# Designing a minibinder against an acyl carrier protein

The target is an acyl carrier protein from Pseudomonadota, one of a family of small proteins that hold growing acyl chains during biosynthesis.

Target sequence: MQRESIVKVVGAVIGKVVSRDIGDASENTALFDDINLDSTSILEVLLGLEDEFRIEIDPDDLDMDSFRTIGSLADYVEARRPLSLGGE

Starting binder, 94 residues: MSRREEIKERLLAAAREFLERLRNGEGPPLRLILEFHSAMVEILDENEEDVDDDFLDEVFSDIAELVEAAGARRSPYARDAFRLIASLFGLAAQ

This is the structural model for those sequences.
């Protein structure tokens, strides 16, 4: 999956959690300042990312940089995606 | 028992439950963290007029003591989970 697709899926998860379309969001969109996510919504987004990308998010791997922007969430996901044999 | 003490006991009870479930492996850590955080938010929202920043500092200090007493080897995610929750409430030490 290309990075552009990962960014779109991250945005879709966030939109689902906040119950609105954030289709004009970009990698630089700030989660707290631009989207106004609250603390419960951040945790719900992380759970949604686990489901969408089939990853397990470990609390000891998270830091404040992971919550800065859509791009930083996409970076986290890219680093933790399981490798697919045969291109899947 | 004063109202503030009742609220604090509910918050500490939620913390003890979280630590026990984490120690017992009763789910993915992130799910347990969400459930603990949601329980705290619900209790604080129900009692908004009875809580302030000094009360929250006291509560998080007491929860930190519970986390340290549980020991990192018996609850390997407890310290990191607590730090994440405290950061989400704006109480991170730094």
């Amino acid at each position: 999956m290309q990075r552009e697709s990962i960014v779109k899926v991250v945005g879709a998860v966030i939109g689902k959690v906040v119950s609105r379309d954030i289709g004009d969001a970009s990698e630089n969109t700030a989660l707290f300042d631009d989207i106004n996510l609250d603390s419960t919504s951040i945790l719900e987004v992380l759970l949604g990312l686990e489901d969408e990308f089939r990853i397990e998010i470990d609390p000891d791997d998270l830091d404040m940089d992971s919550f800065r922007t859509i791009g930083s969430l996409a970076d986290y996901v890219e680093a933790r995606r399981p490798l697919s044999l045969g291109g899947e | 028992m004063s109202r503030r003490e009742e609220i604090k006991e509910r918050l500490l009870a939620a913390a003890r439950e979280f630590l026990e479930r984490l120690r017992n492996g009763e789910g993915p850590p992130l799910r347990l963290i969400l459930e603990f955080h949601s329980a705290m938010v619900e209790i604080l929202d129900e009692n908004e007029e009875d809580v302030d920043d000094d009360f929250l500092d006291e509560v998080f200090s007491d929860i930190a003591e519970l986390v340290e007493a549980a020991g990192a080897r018996r609850s390997p995610y407890a310290r990191d989970a607590f730090r994440l929750i405290a950061s989400l409430f704006g109480l991170a030490a730094q």

The site is mostly helical. It includes the target's hydrophobic F32, I42, L43, L46, L47, L62, M64 and F67, its polar S39 and T40, the acids E44 and E50, and an acidic stretch around P59. Helices 2 and 4 of the binder face it.

Every structure and outcome here is a computed prediction, untested by experiment. All mutations are in the binder, and each mutant is built from and compared with the current lead, initially the starting design.

## 1. D80->Y and L84->A

In helix 4, D80 lies against the like-charged target D60, and L84 packs on target F67. Predicted affinity decreases sharply. The model cannot place this mutant reliably. Alanine may leave a hydrophobic gap, or tyrosine may crowd the interface.

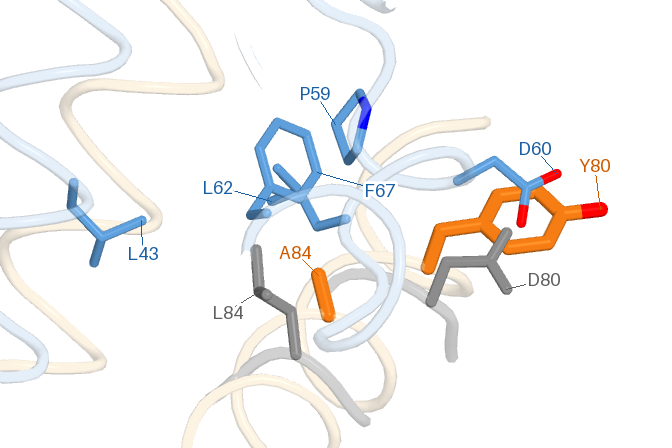
D80->Y and L84->A near target P59, D60 and F67, with old side chains gray, new ones orange and target residues blue. Here and below, any dashes link polar atoms that lie close in one sampled model; the text follows the consensus of the predictions, so the two can differ.

## 2. H37->A and G71->E

H37, in helix 2, hydrogen-bonds to target S39 and T40 and rests on L43, while G71 in helix 3 makes no stable contact. Predicted binding is essentially unchanged, and the current lead stays. A37 only grazes the target and E71 stays clear, but the binder's L88 gains a backbone hydrogen bond to target S39. Histidine seems dispensable here.

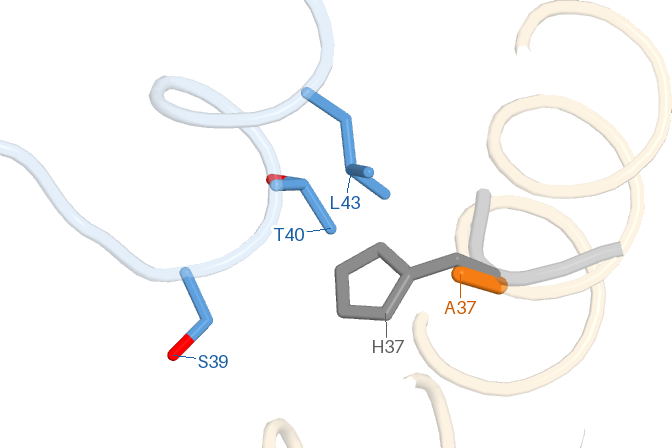
H37->A beside target S39, T40 and L43.

## 3. R31->N, H37->F, D80->V and L88->E

R31 touches target L47, H37 bonds to target S39 and T40, D80 meets target D60, and L88 packs on target S39 and L43. The set is predicted to diminish binding greatly, and no dependable complex emerges. A charge beside target L43 is a plausible cause, though any of the four mutations could contribute.

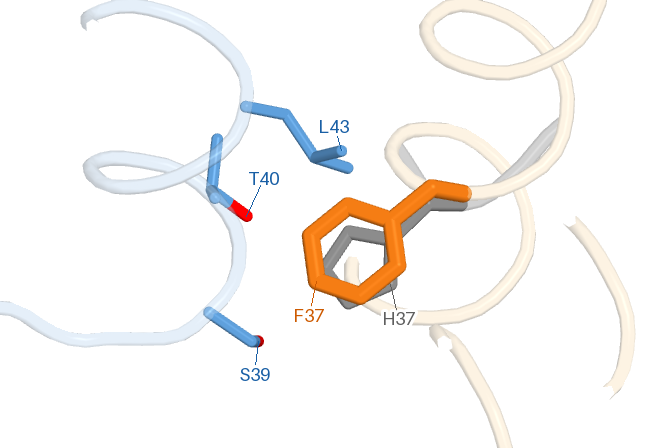
H37->F, overlaid on the earlier design's pose, with target S39, T40 and L43.

## 4. H37->D and Y77->R

H37 hydrogen-bonds to target S39 and T40, and the loop residue Y77 rests on target P59. Predicted affinity increases, making this mutant the current lead.

D37 keeps both hydrogen bonds and adds one to the backbone of target T40, while R77 forms a salt bridge with target D58. A short carboxylate is well suited to accepting bonds from hydroxyls and backbone amides, and arginine complements the acidic stretch. Either could account for the gain.

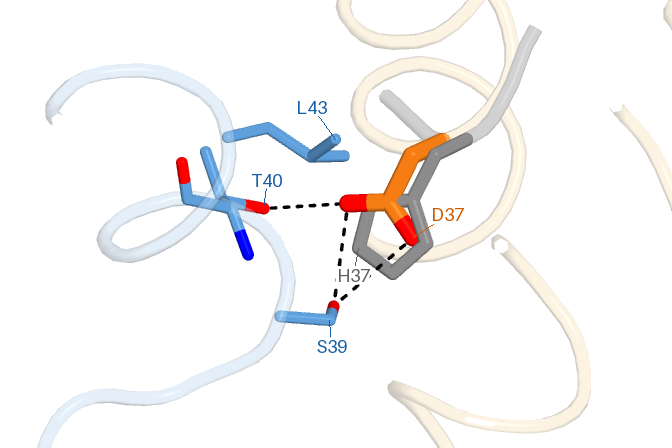
H37->D with target S39, T40 and L43.

## 5. L34->Y and G90->A

L34, in helix 2, covers target T40, L43, E44 and L47, whereas G90 in helix 4 has no lasting contact. The pair is predicted to boost binding and is carried forward.

Y34 retains that packing and hydrogen-bonds to target E44, so its ring and hydroxyl seem to match a patch that is part hydrophobic, part acidic. A90 makes no steady contact but may stabilize its helix, and the binder's A92 now reaches target F32.

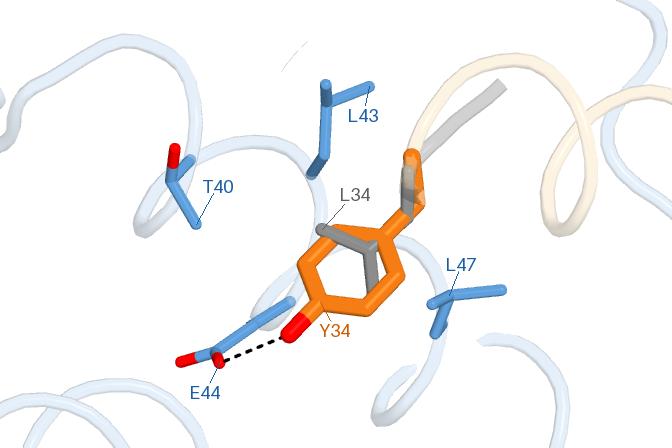
L34->Y among target T40, L43, E44 and L47.

## 6. F89->L and A92->W

Near the end of helix 4, F89 packs on target S39, and A92 on target F32 and D38. Here predicted affinity decreases. L89 only brushes the serine, W92 finds no stable partner, and the binder's P29 loses target P59. Tryptophan may be too large for the space alanine occupies.

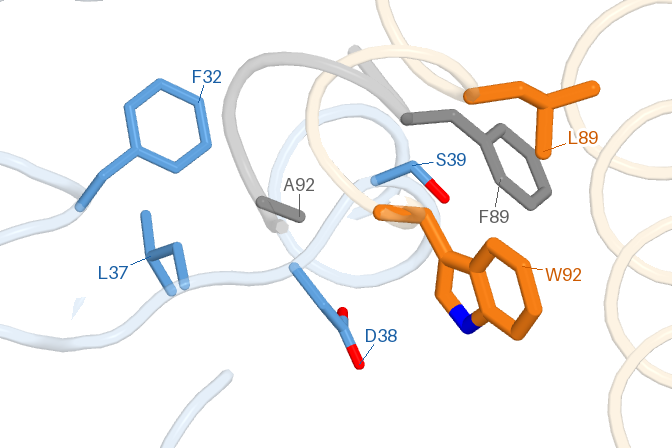
A92->W and F89->L near target F32, D38 and S39.

## 7. V41->Q and F89->L

V41, in helix 2, lightly touches target S39 and T40, and F89 lies against target S39. The result is a large decrease in predicted affinity. Q41 and L89 make much the same contacts as their predecessors, so the contacts offer no explanation.

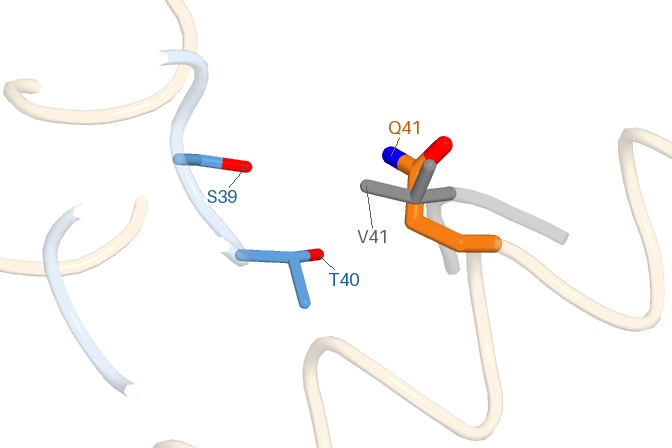
V41->Q beside target S39 and T40.

## 8. L30->A and D37->E

In helix 2, L30 packs on target L46, L47, E50 and I57, and D37 hydrogen-bonds to target S39 and T40. These mutations are predicted to diminish binding severely, leaving the binder's placement uncertain. Alanine probably gives up substantial hydrophobic burial, and glutamate's extra carbon may misalign the hydrogen bonds.

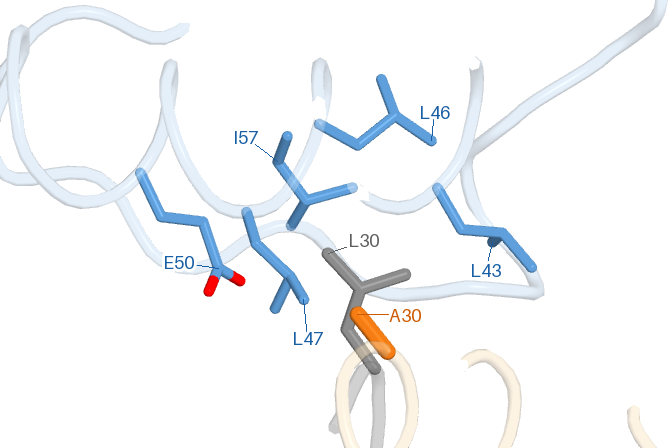
L30->A, overlaid on the earlier design's pose, with target L46, L47, E50 and I57.

## 9. P28->S and F89->W

P28 sits in the loop before helix 2 without a stable contact, and F89 rests on target S39. Predicted affinity increases, and the mutant becomes the current lead. W89 keeps the packing and adds a hydrogen bond to the serine, which an indole can donate and a phenyl ring cannot. That may explain the gain, although S28, still away from the target, could help indirectly.

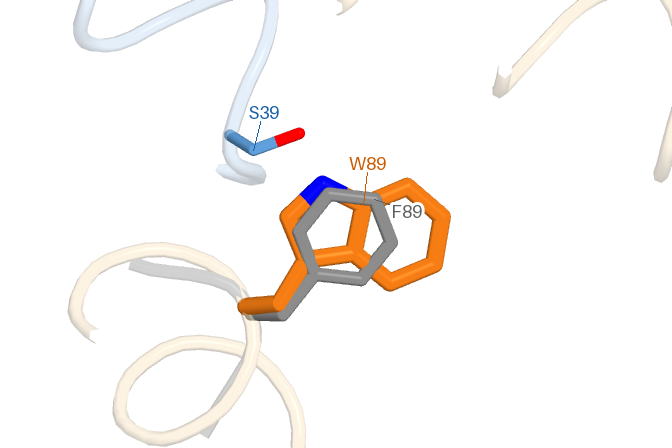
F89->W next to target S39.

## 10. L22->V and S87->F

L22, in helix 1, has no steady contact, and S87 in helix 4 touches target M64. The pair is predicted to diminish binding. F87 spreads over target D63, M64 and F67, so the wider contact does not explain the decline. V22 stays off the target, but may disturb the binder's own packing.

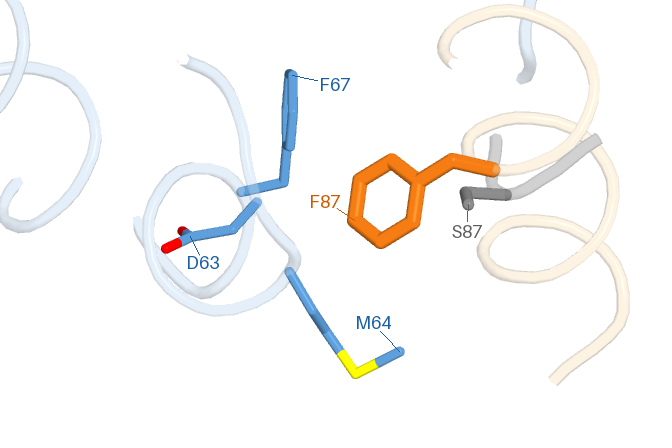
S87->F with target D63, M64 and F67.

## 11. R77->Y and L88->Q

R77 now only skims target D58, while L88 nestles against target S39, I42, L43 and F67. Predicted affinity decreases steeply, and the model finds no convincing complex. Since the starting design accommodates Y77, suspicion falls on glutamine, a polar side chain in largely hydrophobic surroundings.

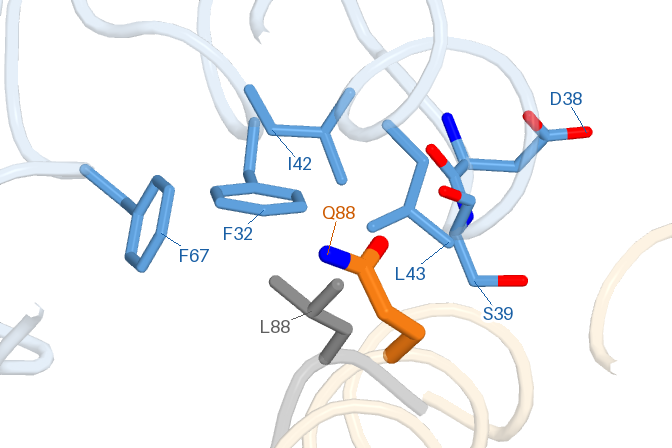
L88->Q, overlaid on the earlier design's pose, with target S39, I42, L43 and F67.

## 12. S38->L, A69->E, F82->R and S87->F

The binder's S38 grazes target T40, A69 and F82 make no stable contacts, and S87 touches target M64. Together the mutations are predicted to boost binding, giving a new current lead.

The binder shifts, and F87 settles among target L43, L46, L62, M64 and F67. The binder's D80 and R83 reach target P59, with D80 also nearing the like-charged target D58. Meanwhile L30 loses target I57, and I33 loses target L43 and P59. L38 still only grazes the target, and E69 and R82 stay clear.

Compared with mutant 10, the same phenylalanine finds a more hydrophobic setting. Its value probably depends on the pose and the accompanying mutations.

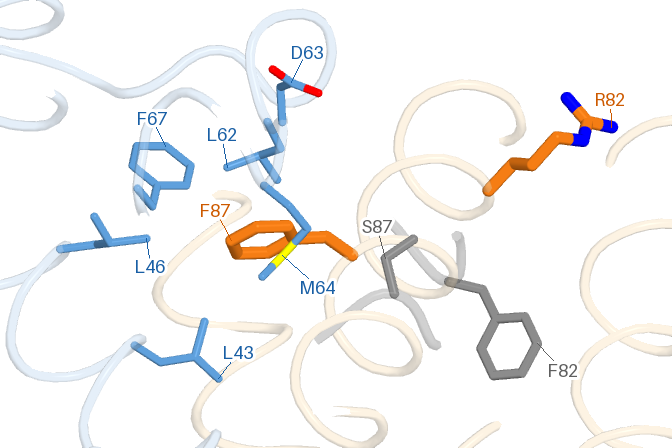
S87->F and F82->R, with the old binder overlaid on the new pose, near target L43, L46, L62, M64 and F67.

## 13. Y34->R and Q94->A

Y34 covers target T40, L43, E44 and L47 and hydrogen-bonds to E44, while the terminal Q94 packs on target F32 and M64. Predicted affinity decreases greatly.

R34 forms a salt bridge with target E44 but loses T40 and L43, and A94 merely brushes target S39. The binder gains polar contacts with target E50 and D51, yet loses D37's bond to target T40 and some helix 4 packing. New charge pairs apparently cannot replace that close fit.

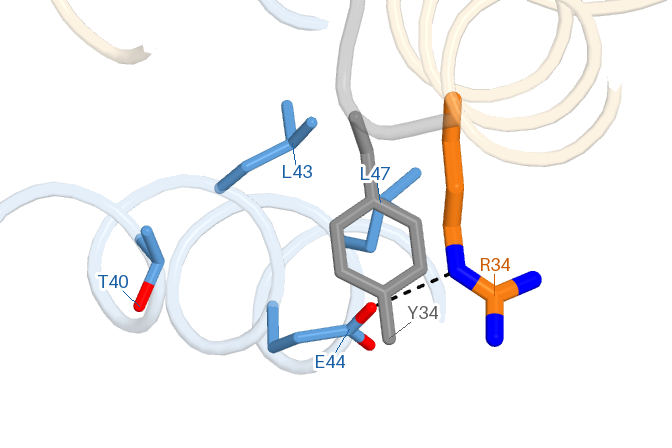
Y34->R among target T40, L43, E44 and L47.

## 14. R21->A and R79->D

R21, in helix 1, has no lasting contact, and R79 in helix 4 forms a salt bridge with target D60. Predicted affinity holds about level, so the current lead remains. Neither new residue engages the target, R83 loses its bonds to the target backbone, and F87 loses target L43. The salt bridge seems to contribute little, perhaps because it is exposed to water.

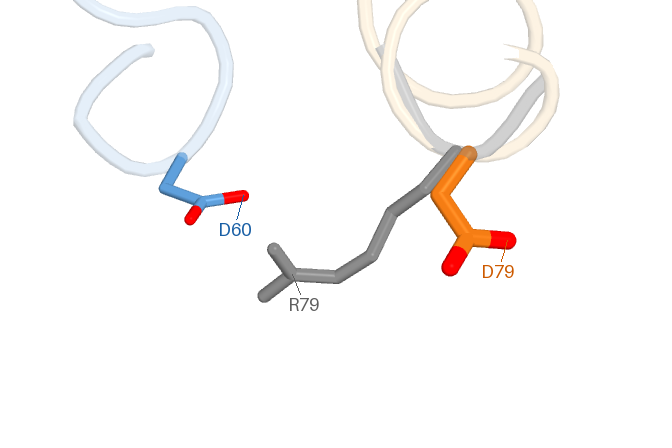
R79->D near target D60.

## 15. P29->E, R79->K, R83->Y and L84->F

P29 and L84 rest on target P59, and both arginines form salt bridges with target D60. R83 also packs on target P59 and hydrogen-bonds to the backbone of target D60 and L62. The combination is predicted to diminish binding markedly.

The pose shifts, K79 and Y83 disengage, and E29 sits close to target D58 and D60. F84 spreads over target L43, P59, L62 and F67, while F87 loses target L43. Charge repulsion and the loss of both salt bridges may outweigh the added packing.

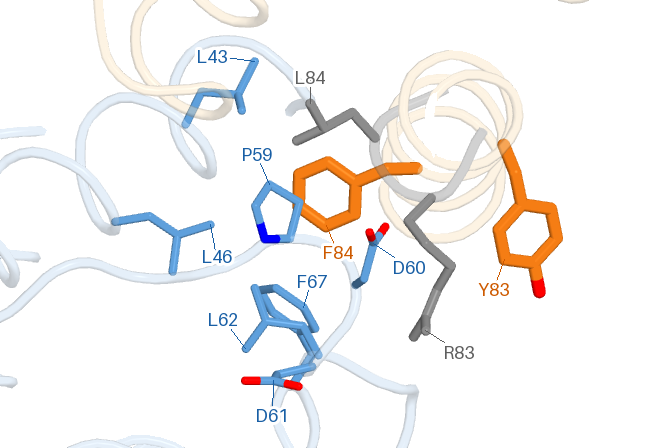
L84->F and R83->Y near target L43, P59, D60, L62 and F67.

## 16. L30->N, F87->L, A92->D and Q94->F

L30 packs on target L46, L47 and E50, and F87 fills the hydrophobic patch around target L62. A92 skims target S39, and Q94 lies on target F32 and M64. Predicted affinity decreases drastically, with no reliable docked arrangement. Weakening two hydrophobic anchors at once is a likely reason, though no mutation is isolated.

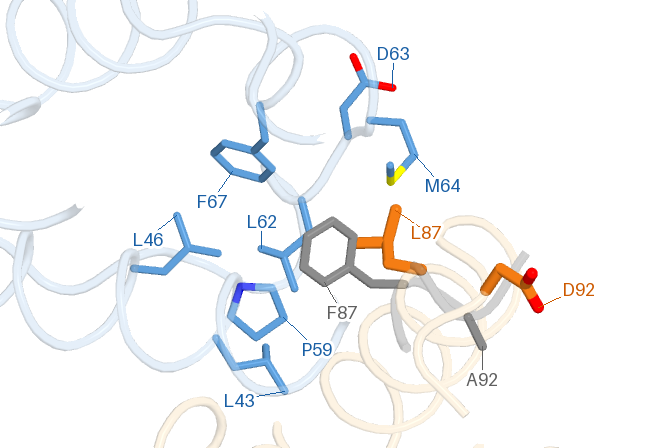
F87->L and A92->D, overlaid on the earlier design's pose, with target L43, L46, L62, M64 and F67.

## 17. P29->E and R83->P

P29 touches target P59, and R83 engages target P59, D60 and L62 through packing, backbone hydrogen bonds and a salt bridge. This mutant is predicted to diminish binding. E29 again approaches target D58 and D60, P83 keeps only a contact with target D60, and F87 loses target L46. Like charges probably repel, and proline may distort helix 4.

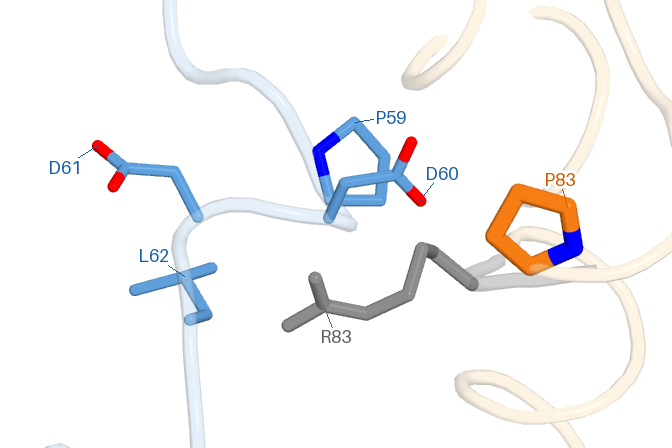
R83->P beside target P59, D60 and L62.

## What the predictions favor

The best design is mutant 12, which also carries the mutations of mutants 4, 5 and 9. Its interface is modelled with confidence, and its predicted binding is far stronger than the starting design's.

Final sequence: MSRREEIKERLLAAAREFLERLRNGEGSPLRLIYEFDLAMVEILDENEEDVDDDFLDEVFSDIAELVEEAGARRSPRARDARRLIAFLWALAAQ

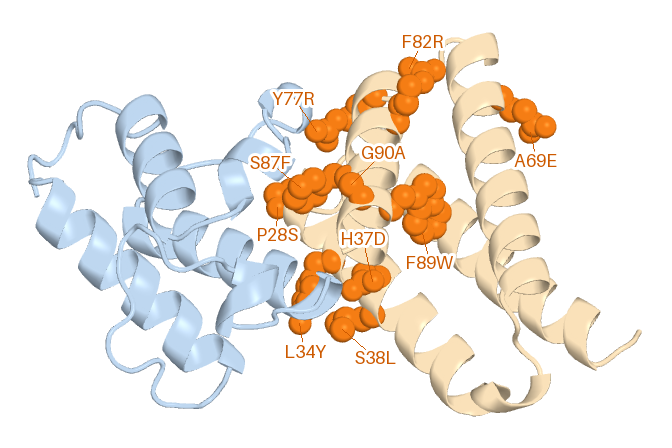
The final complex, with the target pale blue, the binder pale orange and side chains that differ from the start as orange spheres.

The predictions favor hydrophobic coverage from both helices. In the binder, L30 covers target L46 and L47, F87 fills the patch around target L62, M64 and F67, and L91 packs on target F32, I42, L43 and M64. At the polar edge, they favor Y34, which combines packing with a hydrogen bond to target E44, and a short acceptor at 37 facing target T40. Beside the target's acidic stretch, they favor uncharged P29 and L84 on target P59, with R83 reaching target D60. R79's salt bridge appears optional, and R77 and W89, though retained, are not among the final pose's main contacts.

Mutants fare poorly in the models when they shrink L30, put a polar residue at 88, replace Y34 with arginine, place an acid at 29 or give up R83. Because mutations always come in groups, these preferences remain inferences.